Mutations in an antibody Fv against UPF0342 protein LCA_0622

The target was UPF0342 protein LCA_0622 from Latilactobacillus sakei subsp. sakei. The site was mostly helical, with a short stretch of loop, and mixed hydrophobic side chains with glutamines and charged residues.

Target sequence: MTVNIYDDANQMATNLQTLPQFLGLQNAFAALKKDDIAFTMFKKFQTQQMTLQQKQMQGEELTDDEIQEIQELAQKIGDIDAIKNLMEQERQLSQLMDELNQIISKPIADIYQG

Starting Fv: VH: QVQLVQSGAEVKKPGASVKVSCKGSGYLFTNHNIHWVRQAPGQRLEWIGEIDPEDGETKYNQKFKGRVTLTVDISASTAYMELSSLRSEDTAVYYCARLFDFILYSHLDIWGQGTLVTVSS VL: DVVMTQSPLSLPVTPGEPASISCRSSQSRGGKKVVIFPNWYLQKPGQSPQLLIYGASFRDSGVPDRFSGSGSGTDFTLKISRVEAEDVGVYYCMQNSLLPFTFGQGTKVEIK

Co-folded model of the target and the binder:
Amino acid sequence: MTVNIYDDANQMATNLQTLPQFLGLQNAFAALKKDDIAFTMFKKFQTQQMTLQQKQMQGEELTDDEIQEIQELAQKIGDIDAIKNLMEQERQLSQLMDELNQIISKPIADIYQG
Amino acid sequence: QVQLVQSGAEVKKPGASVKVSCKGSGYLFTNHNIHWVRQAPGQRLEWIGEIDPEDGETKYNQKFKGRVTLTVDISASTAYMELSSLRSEDTAVYYCARLFDFILYSHLDIWGQGTLVTVSS
Amino acid sequence: DVVMTQSPLSLPVTPGEPASISCRSSQSRGGKKVVIFPNWYLQKPGQSPQLLIYGASFRDSGVPDRFSGSGSGTDFTLKISRVEAEDVGVYYCMQNSLLPFTFGQGTKVEIK
Repeated sequence: MTVNIYDDANQMATNLQTLPQFLGLQNAFAALKKDDIAFTMFKKFQTQQMTLQQKQMQGEELTDDEIQEIQELAQKIGDIDAIKNLMEQERQLSQLMDELNQIISKPIADIYQG
Repeated sequence: QVQLVQSGAEVKKPGASVKVSCKGSGYLFTNHNIHWVRQAPGQRLEWIGEIDPEDGETKYNQKFKGRVTLTVDISASTAYMELSSLRSEDTAVYYCARLFDFILYSHLDIWGQGTLVTVSS
Repeated sequence: DVVMTQSPLSLPVTPGEPASISCRSSQSRGGKKVVIFPNWYLQKPGQSPQLLIYGASFRDSGVPDRFSGSGSGTDFTLKISRVEAEDVGVYYCMQNSLLPFTFGQGTKVEIK
């Protein structure tokens, strides 16, 4: 057997880690973590946004304090270059992953086209 | 290059139906919801609905309740919007747009070129 | 529905000068408060909308840094630090926090 599909998958994961998109995201996140204030705000915002989204989906009202706090965090996050760069790098990697998934999925989709 | 390409302009009579297509390329079609938005002449943009290509789940603006149907053909990487019982006020340019679902904020990042639907008696 | 109200609706500018567009959200439904982070789009003549800003203040990839978004609560602003000729068109703010998604009326920016 000349090809083991799991070896190919593991090799792709190894190769992925050498690509500019992966390294860009890795470097962006490392830079954010070095700024303790920015990193703390980022983590707090992620948590609060997830919590408030769940409350809104469940029909729970948000308190004035919850609204004020997340709006203040969002405004501060919007001014932080490290977070802006992180979001751009996530977009670049997401596009790469979409392209890879399309390549892998195409032969399967072609079965149903005949 | 990520793009959405829509079908050509349509002229319809009141009471008819129209089906607009939106073909995605350059990305994995099932990873992104497709939204539909229209713009009547001189009016603001108006959201029609969305469809998740992976499972076909839809959400509609209640303004179009019962008249709009969103579907996908995954094998063709194409979304469709069908609007029935057309009225003259449905004359508009109809857009499809891709949702980019980010960890912090989702947004419509890529739009089709638009399809003019004219409804006239 | 969340109503997005833009001002001004028409904004003649001289190239090289700054421009500022306001967007205010309000609710037609009573009692329930929501959090929004609007998106900003530019629709150039004869074209489809193109994204400029998402999450109130994040520029989309490739958008020049002369564009900036700011604001919180119900009041949001798009600024163009130095308007260029290619910036003409209609600017829309948009919210996607509550269904149905809603857009502002648009602000037509044109060279005077």

All structures and changes in binding came from prediction, not experiment. Numbering runs sequentially along each chain, not by an antibody scheme. Binder residues are marked VH or VL, and unmarked numbered residues belong to the target. The starting Fv was the first baseline.

VH D109W with VL V35Q came out far behind in the prediction. In the baseline, VH D109 formed a salt bridge with R91, while VL V35 rested against I67 and I70 and made a backbone hydrogen bond to Q56. The candidate could not be placed reliably. Losing the negative charge, making a hydrophobic contact polar, or both could have been responsible.

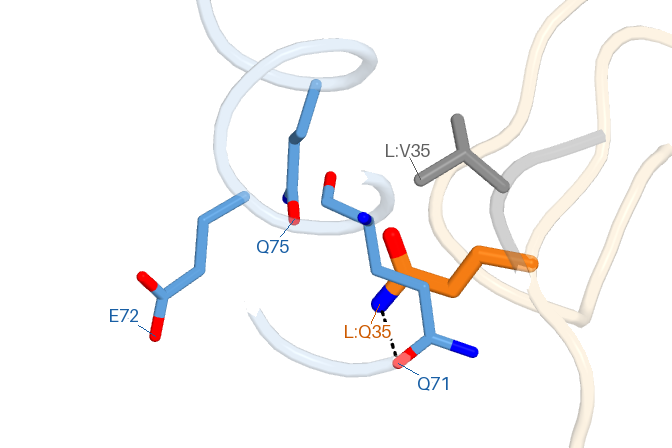
VL V35Q with the old binder laid onto the new pose, showing the old side chain in gray, the new in orange and target Q71, E72 and Q75 in blue. Only one of the repeated predictions is pictured each time, with dashes for its possible hydrogen bonds; the description keeps to bonds found in a majority of the models.

VL F58L lowered predicted affinity. This CDR-L2 phenylalanine had lain across I77, G78, K84 and M87, and no dependable pose emerged with leucine. Since leucine is also nonpolar, hydrophobicity alone appeared insufficient for this patch.

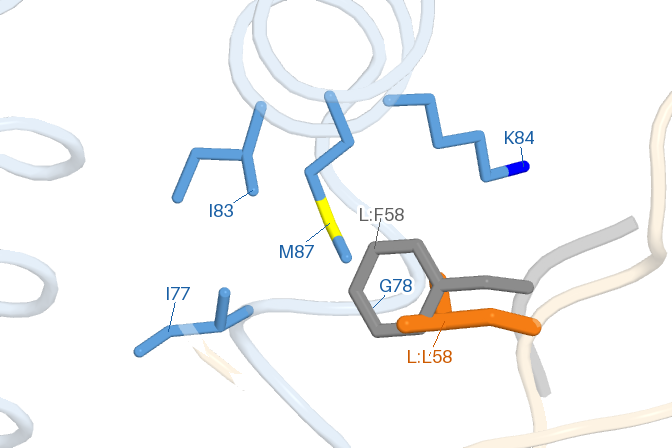
VL F58L beside target I77, G78, I83, K84 and M87.

With VH F102W and VL K33N, computed binding stayed about level. The CDR-H3 tryptophan kept M87 and E90, exchanged R91 for F42 and added a hydrogen bond to E90. In CDR-L1, asparagine still touched I67 but replaced the salt bridge to D64 with a hydrogen bond. Gains and losses may have cancelled, and neither mutation was kept.

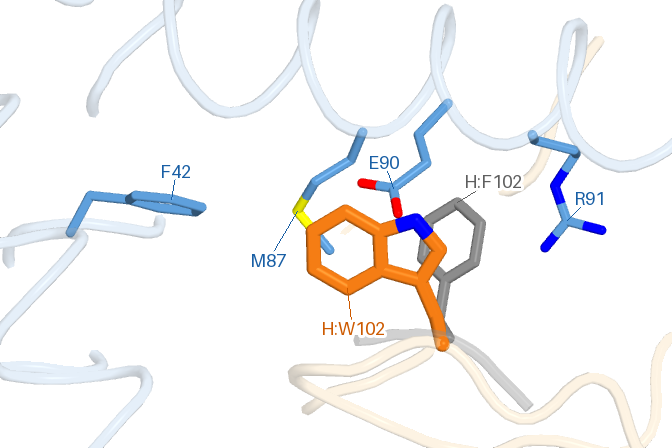
VH F102W with target F42, M87, E90 and R91.

VL F58V sent computed binding sharply down. No trustworthy pose showed what became of the contacts with I77, G78, K84 and M87. Valine is shorter than leucine and fared worse, suggesting that the side chain needed enough reach to span this surface.

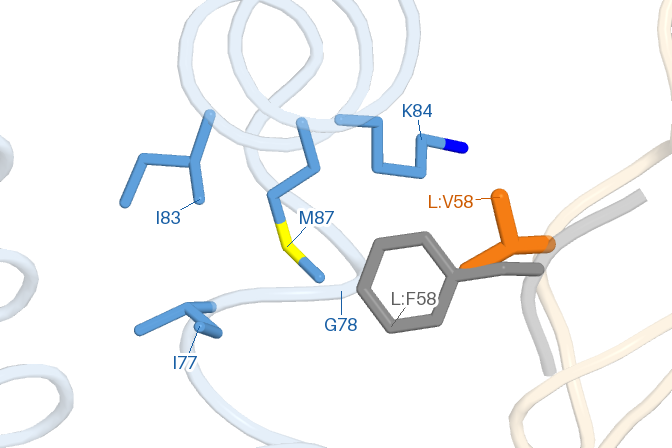
VL F58V near target I77, G78, I83, K84 and M87.

VH N31P/L104Y left predicted affinity essentially unchanged. Proline in CDR-H1 gave up a hydrogen bond to D98 and leaned on D98 and Q102. VH L104 had contacted F42, F45 and M87, and tyrosine left F42 while adding hydrogen bonds to Q46 and E90. The pose shifted too, rearranging other CDR-H1 contacts, and the baseline stood.

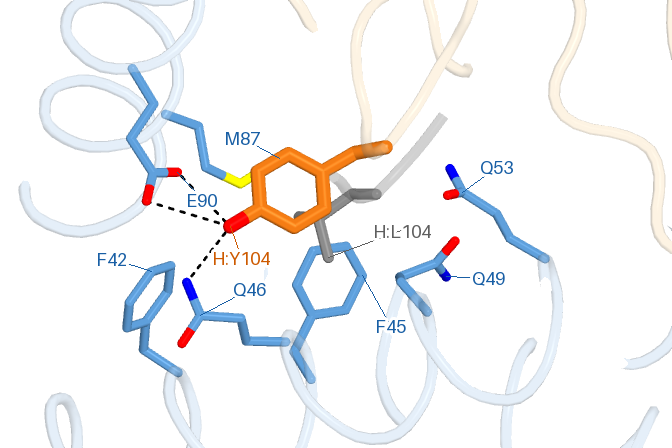
VH L104Y among target F42, F45, Q46, Q49, M87 and E90.

The modelled interface deteriorated with VL G31Y/F37M/F58W. VL G31 had made no lasting contact, whereas VL F37 covered F45 and A74, and VL F58 occupied the patch around G78. Altering two packed rings at once may have spoiled the fit, but the new pose was uncertain and no single mutation could be blamed.

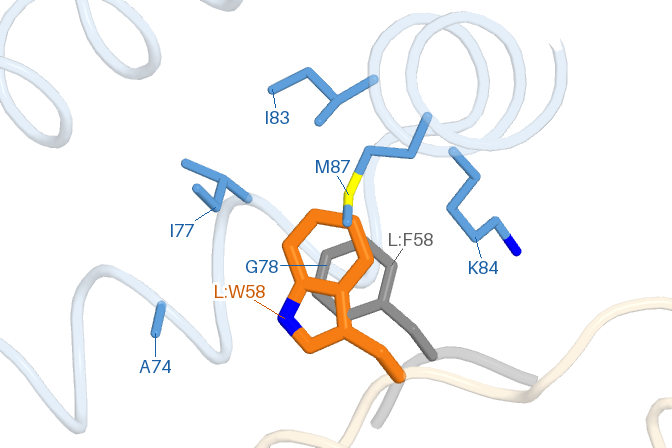
VL F58W with target A74, I77, G78, I83, K84 and M87.

VH L28N roughly tied with the baseline in the prediction and was not retained. Leucine had touched D98, N101 and Q102, while asparagine reached only N101. Neighbouring VH Y27 picked up D98, and the VH G26 backbone moved its hydrogen bond from Q95 to Q102, so CDR-H1 seemed able to compensate.

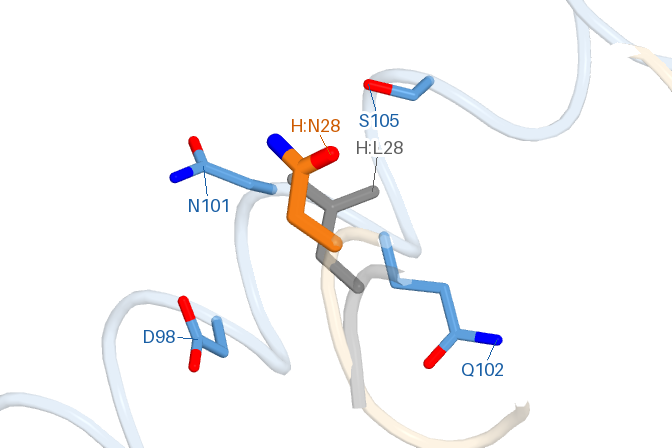
VH L28N beside target D98, N101, Q102 and S105.

Predicted affinity was much lower for VH N31R/H107W. The original residues had hydrogen-bonded to D98 and R91, respectively, and the candidate had no credible pose. Arginine might seem suited to acidic D98, but either larger side chain could have crowded its polar contact.

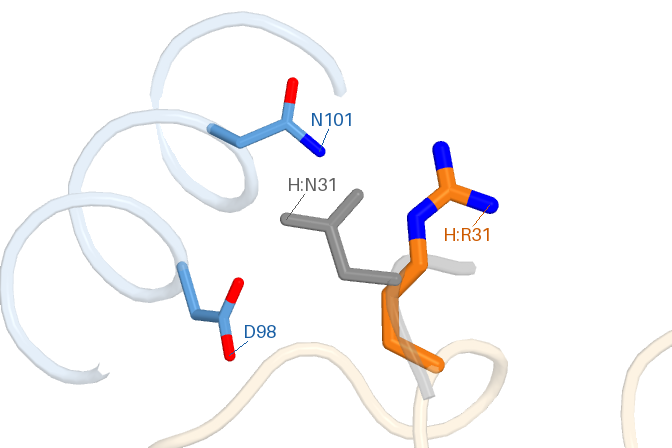
VH N31R near target D98 and N101.

VH R98T/F100D with VL G31Y caused a large drop in computed binding. VH F100 had packed against R91 and S94, VH R98 only grazed Q95 and D98, and VL G31 had no consistent partner. Replacing a packed ring with a carboxylate, which is costly to strip of water, was one plausible cause. The pose was unresolved, however, and the effects could not be separated.

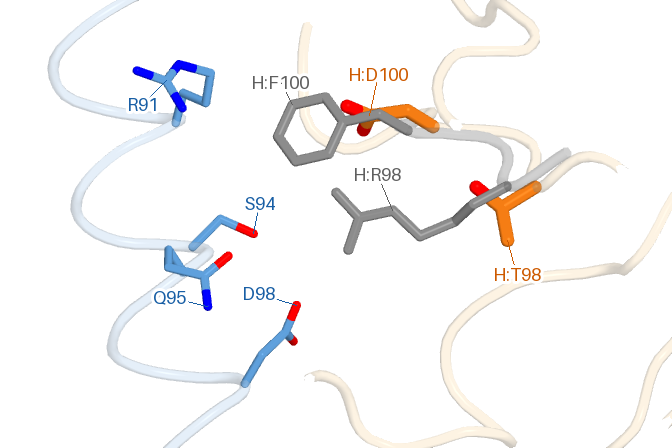
VH R98T/F100D with target R91, S94, Q95 and D98.

VH H32Y with VL S57Y/S97N came out ahead in the prediction. VH Y32 kept histidine's hydrogen bond to D98 and added packing there, although VH N31 lost its own bond to that residue. VL Y57 spread over A74, Q75 and G78, where serine had only skimmed G78. In CDR-L3, VL N97 came into light contact with Q53, Q56 and M57. Broader coverage may have helped, and all three mutations entered the baseline.

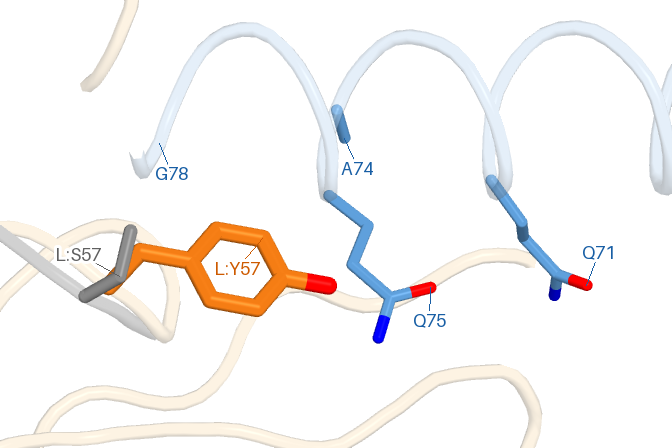
VL S57Y beside target Q71, A74, Q75 and G78.

Against this new baseline, VH Y105F with VL F58W/L98Q had lower predicted affinity. VH F105 still met F45, but VL Q98 made only marginal contact with Q56, where leucine had packed. VL W58 gained I77 and a hydrogen bond to the A74 backbone while losing I83 and K84. VH F100 also came away from R91 and S94. Both candidates carrying VL W58 had fallen behind, which hinted at a poor fit without isolating it.

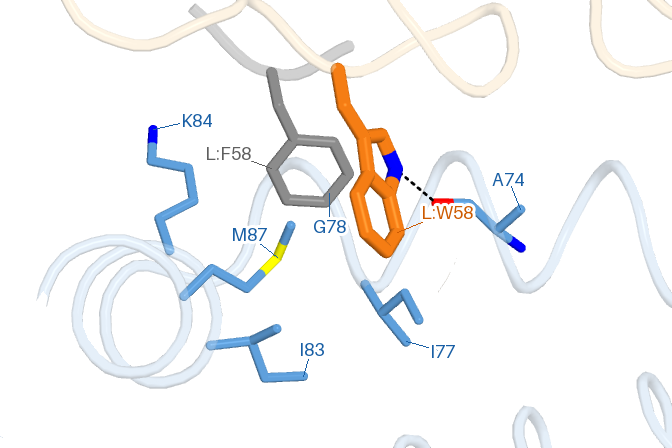
VL F58W among target A74, I77, G78, I83, K84 and M87.

VH F102R with VL Y57S/N97Q made little difference to computed binding. Arginine turned a packing contact with E90 into a salt bridge and hydrogen-bonded to the M87 backbone, but sat near positively charged R91. VL S57 lost the tyrosine's contacts, while VL Q97 made a backbone hydrogen bond to Q53. Elsewhere, a salt bridge to E61 appeared and bridges to R91 and D64 were lost. These exchanges apparently balanced, and the candidate was set aside.

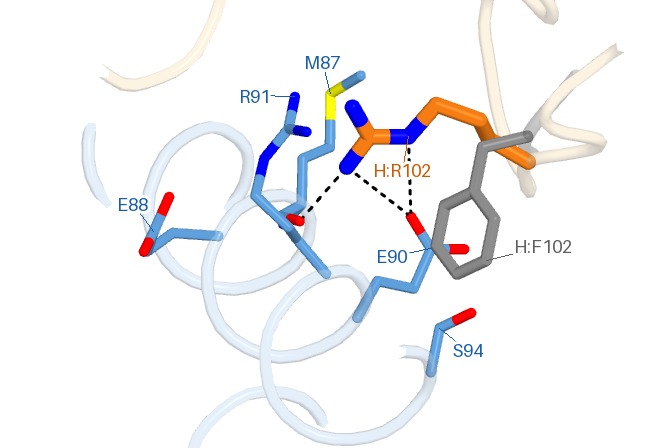
VH F102R with target M87, E88, E90, R91 and S94.

The reversion VL Y57S alone also left predicted affinity about the same. Packing against A74, Q75 and G78 shrank to a faint touch on G78, and VH contacts around D98 rearranged. VL Y57 therefore seemed unnecessary for the earlier gain, pointing toward VH H32Y, VL S97N or both. The baseline kept the tyrosine.

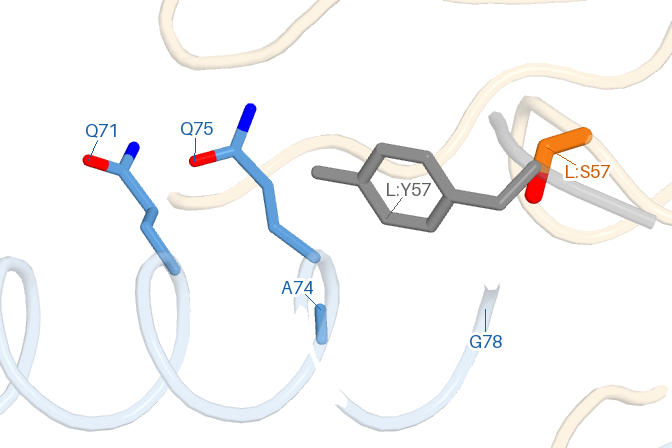
VL Y57S near target Q71, A74, Q75 and G78.

The modelled interface improved with VH F102G/Y105F. In this baseline VH F102 contacted only E90, which glycine scarcely reached. VH F105 stayed against F45 without the hydroxyl, while VH F100 gained E90 and VL F37 gained I70. Glycine may have let CDR-H3 settle, or phenylalanine may have better suited its nonpolar neighbour, but the contacts did not decide between these. Both mutations were carried forward.

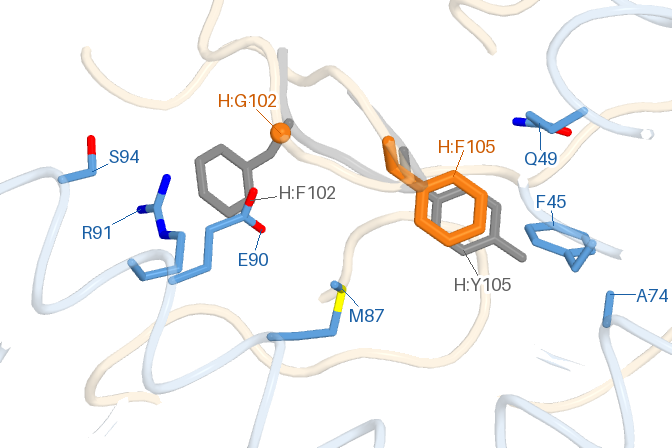
VH F102G/Y105F with target F45, Q49, A74, M87, E90, R91 and S94.

VH H107D raised computed binding and joined the baseline. Histidine had by then only brushed R91, whereas aspartate formed a salt bridge with it. VH D109 lost its own bridge to R91, and VL Y54 gained packing against the arginine. Because one bridge replaced another, the benefit probably came from a better-placed negative charge.

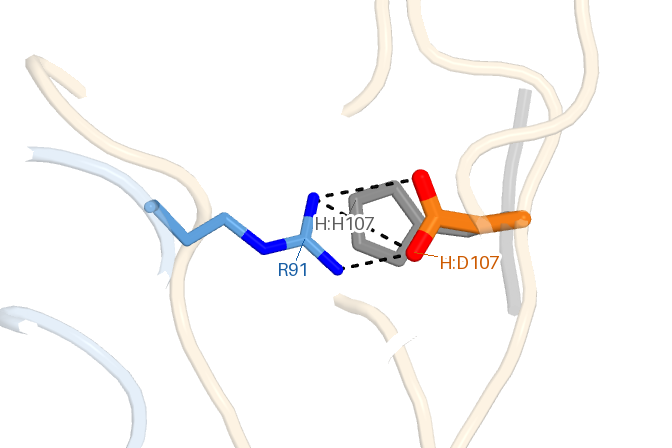
VH H107D beside target R91.

For VL K32L, the prediction was about even with the baseline. Leucine preserved packing against the target loop at G59 and E61 but could not make lysine's hydrogen bond to the G59 backbone. That bond appeared dispensable, or was offset elsewhere, and lysine stayed.

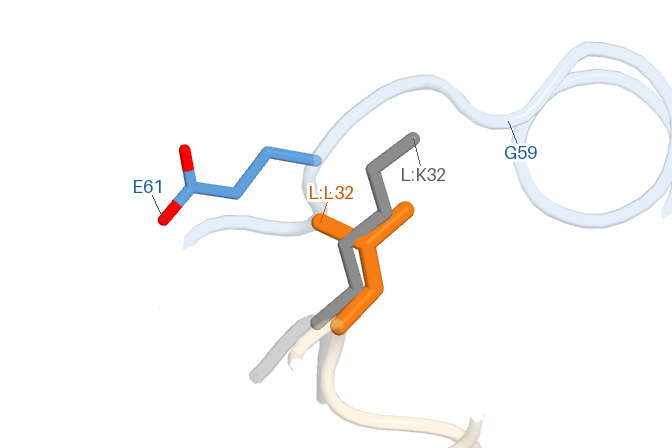
VL K32L with target G59 and E61.

Computed binding went down with VL F37K. Phenylalanine had spanned F45, Q49 and A74, while lysine engaged only Q49, through packing and a hydrogen bond. VL Y54 also lost M87. The new polar bond probably could not repay the loss of hydrophobic contact, and the mutation was dropped.

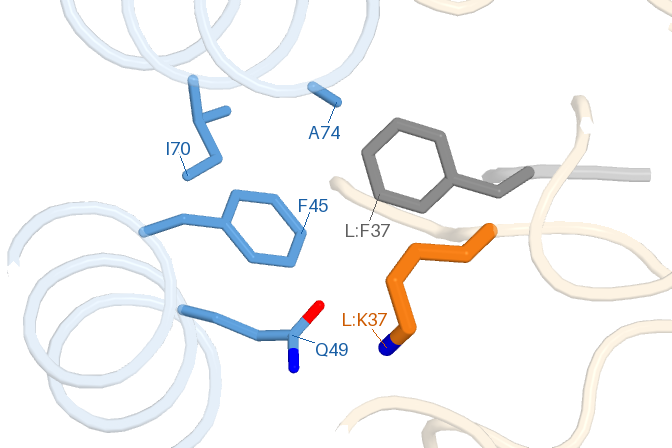
VL F37K among target F45, Q49, I70 and A74.

VL L98V produced no clear change in predicted affinity and was not adopted. Valine lay against Q56 as leucine had, suggesting that this CDR-L3 contact tolerated a shorter nonpolar side chain.

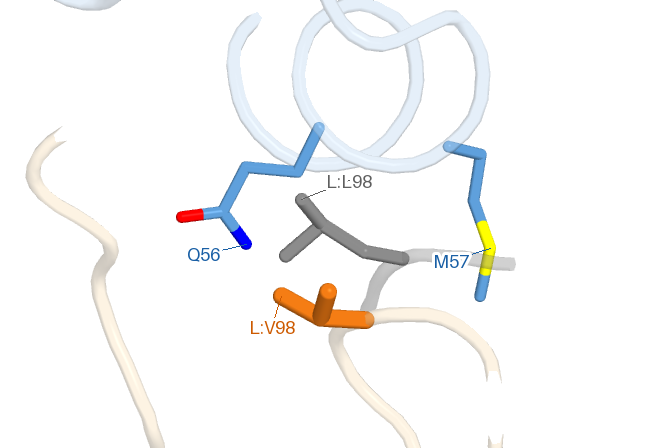
VL L98V beside target Q56 and M57.

The best design overall carried VH H32Y/F102G/Y105F/H107D and VL S57Y/S97N. It came out far ahead of the starting Fv in the prediction, with a confidently modelled interface.

Final Fv: VH: QVQLVQSGAEVKKPGASVKVSCKGSGYLFTNYNIHWVRQAPGQRLEWIGEIDPEDGETKYNQKFKGRVTLTVDISASTAYMELSSLRSEDTAVYYCARLFDGILFSDLDIWGQGTLVTVSS VL: DVVMTQSPLSLPVTPGEPASISCRSSQSRGGKKVVIFPNWYLQKPGQSPQLLIYGAYFRDSGVPDRFSGSGSGTDFTLKISRVEAEDVGVYYCMQNNLLPFTFGQGTKVEIK

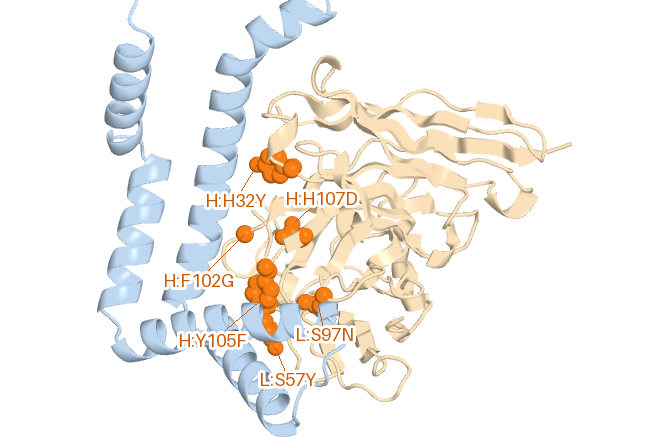
The whole final complex, with the target in pale blue, the binder in pale orange and side chains that differ from the start as orange spheres.

Taken together, the predictions favored aromatic and aliphatic side chains over the target's hydrophobic surface. The clearest cases were phenylalanine at VL 58, against I77, G78, I83, K84 and M87, and at VL 37, against F45 and A74. VH I103, VH L104 and VH F105 covered the region around F42 and F45, while VL V35 met I67 and I70, and VH F100 lay on E90, R91 and S94. Polar replacements at those last two binder positions accompanied large predicted losses, though only in combined mutations.

Around that core, the predictions favored negative charge beside R91, supplied by VH D107 and VL D60. Target D98 was met by a hydrogen-bonding ring at VH Y32 and a salt bridge from VH R98. The support for VH Y32, VL N97, VH G102 and VH F105 came from grouped mutations, while VH 28, VL 32, VL 57 and VL 98 each tolerated a single replacement. The changes to avoid were smaller aliphatic residues at VL 58 and lysine at VL 37, along with, less certainly, tryptophan at VL 58, VH 107 or VH 109.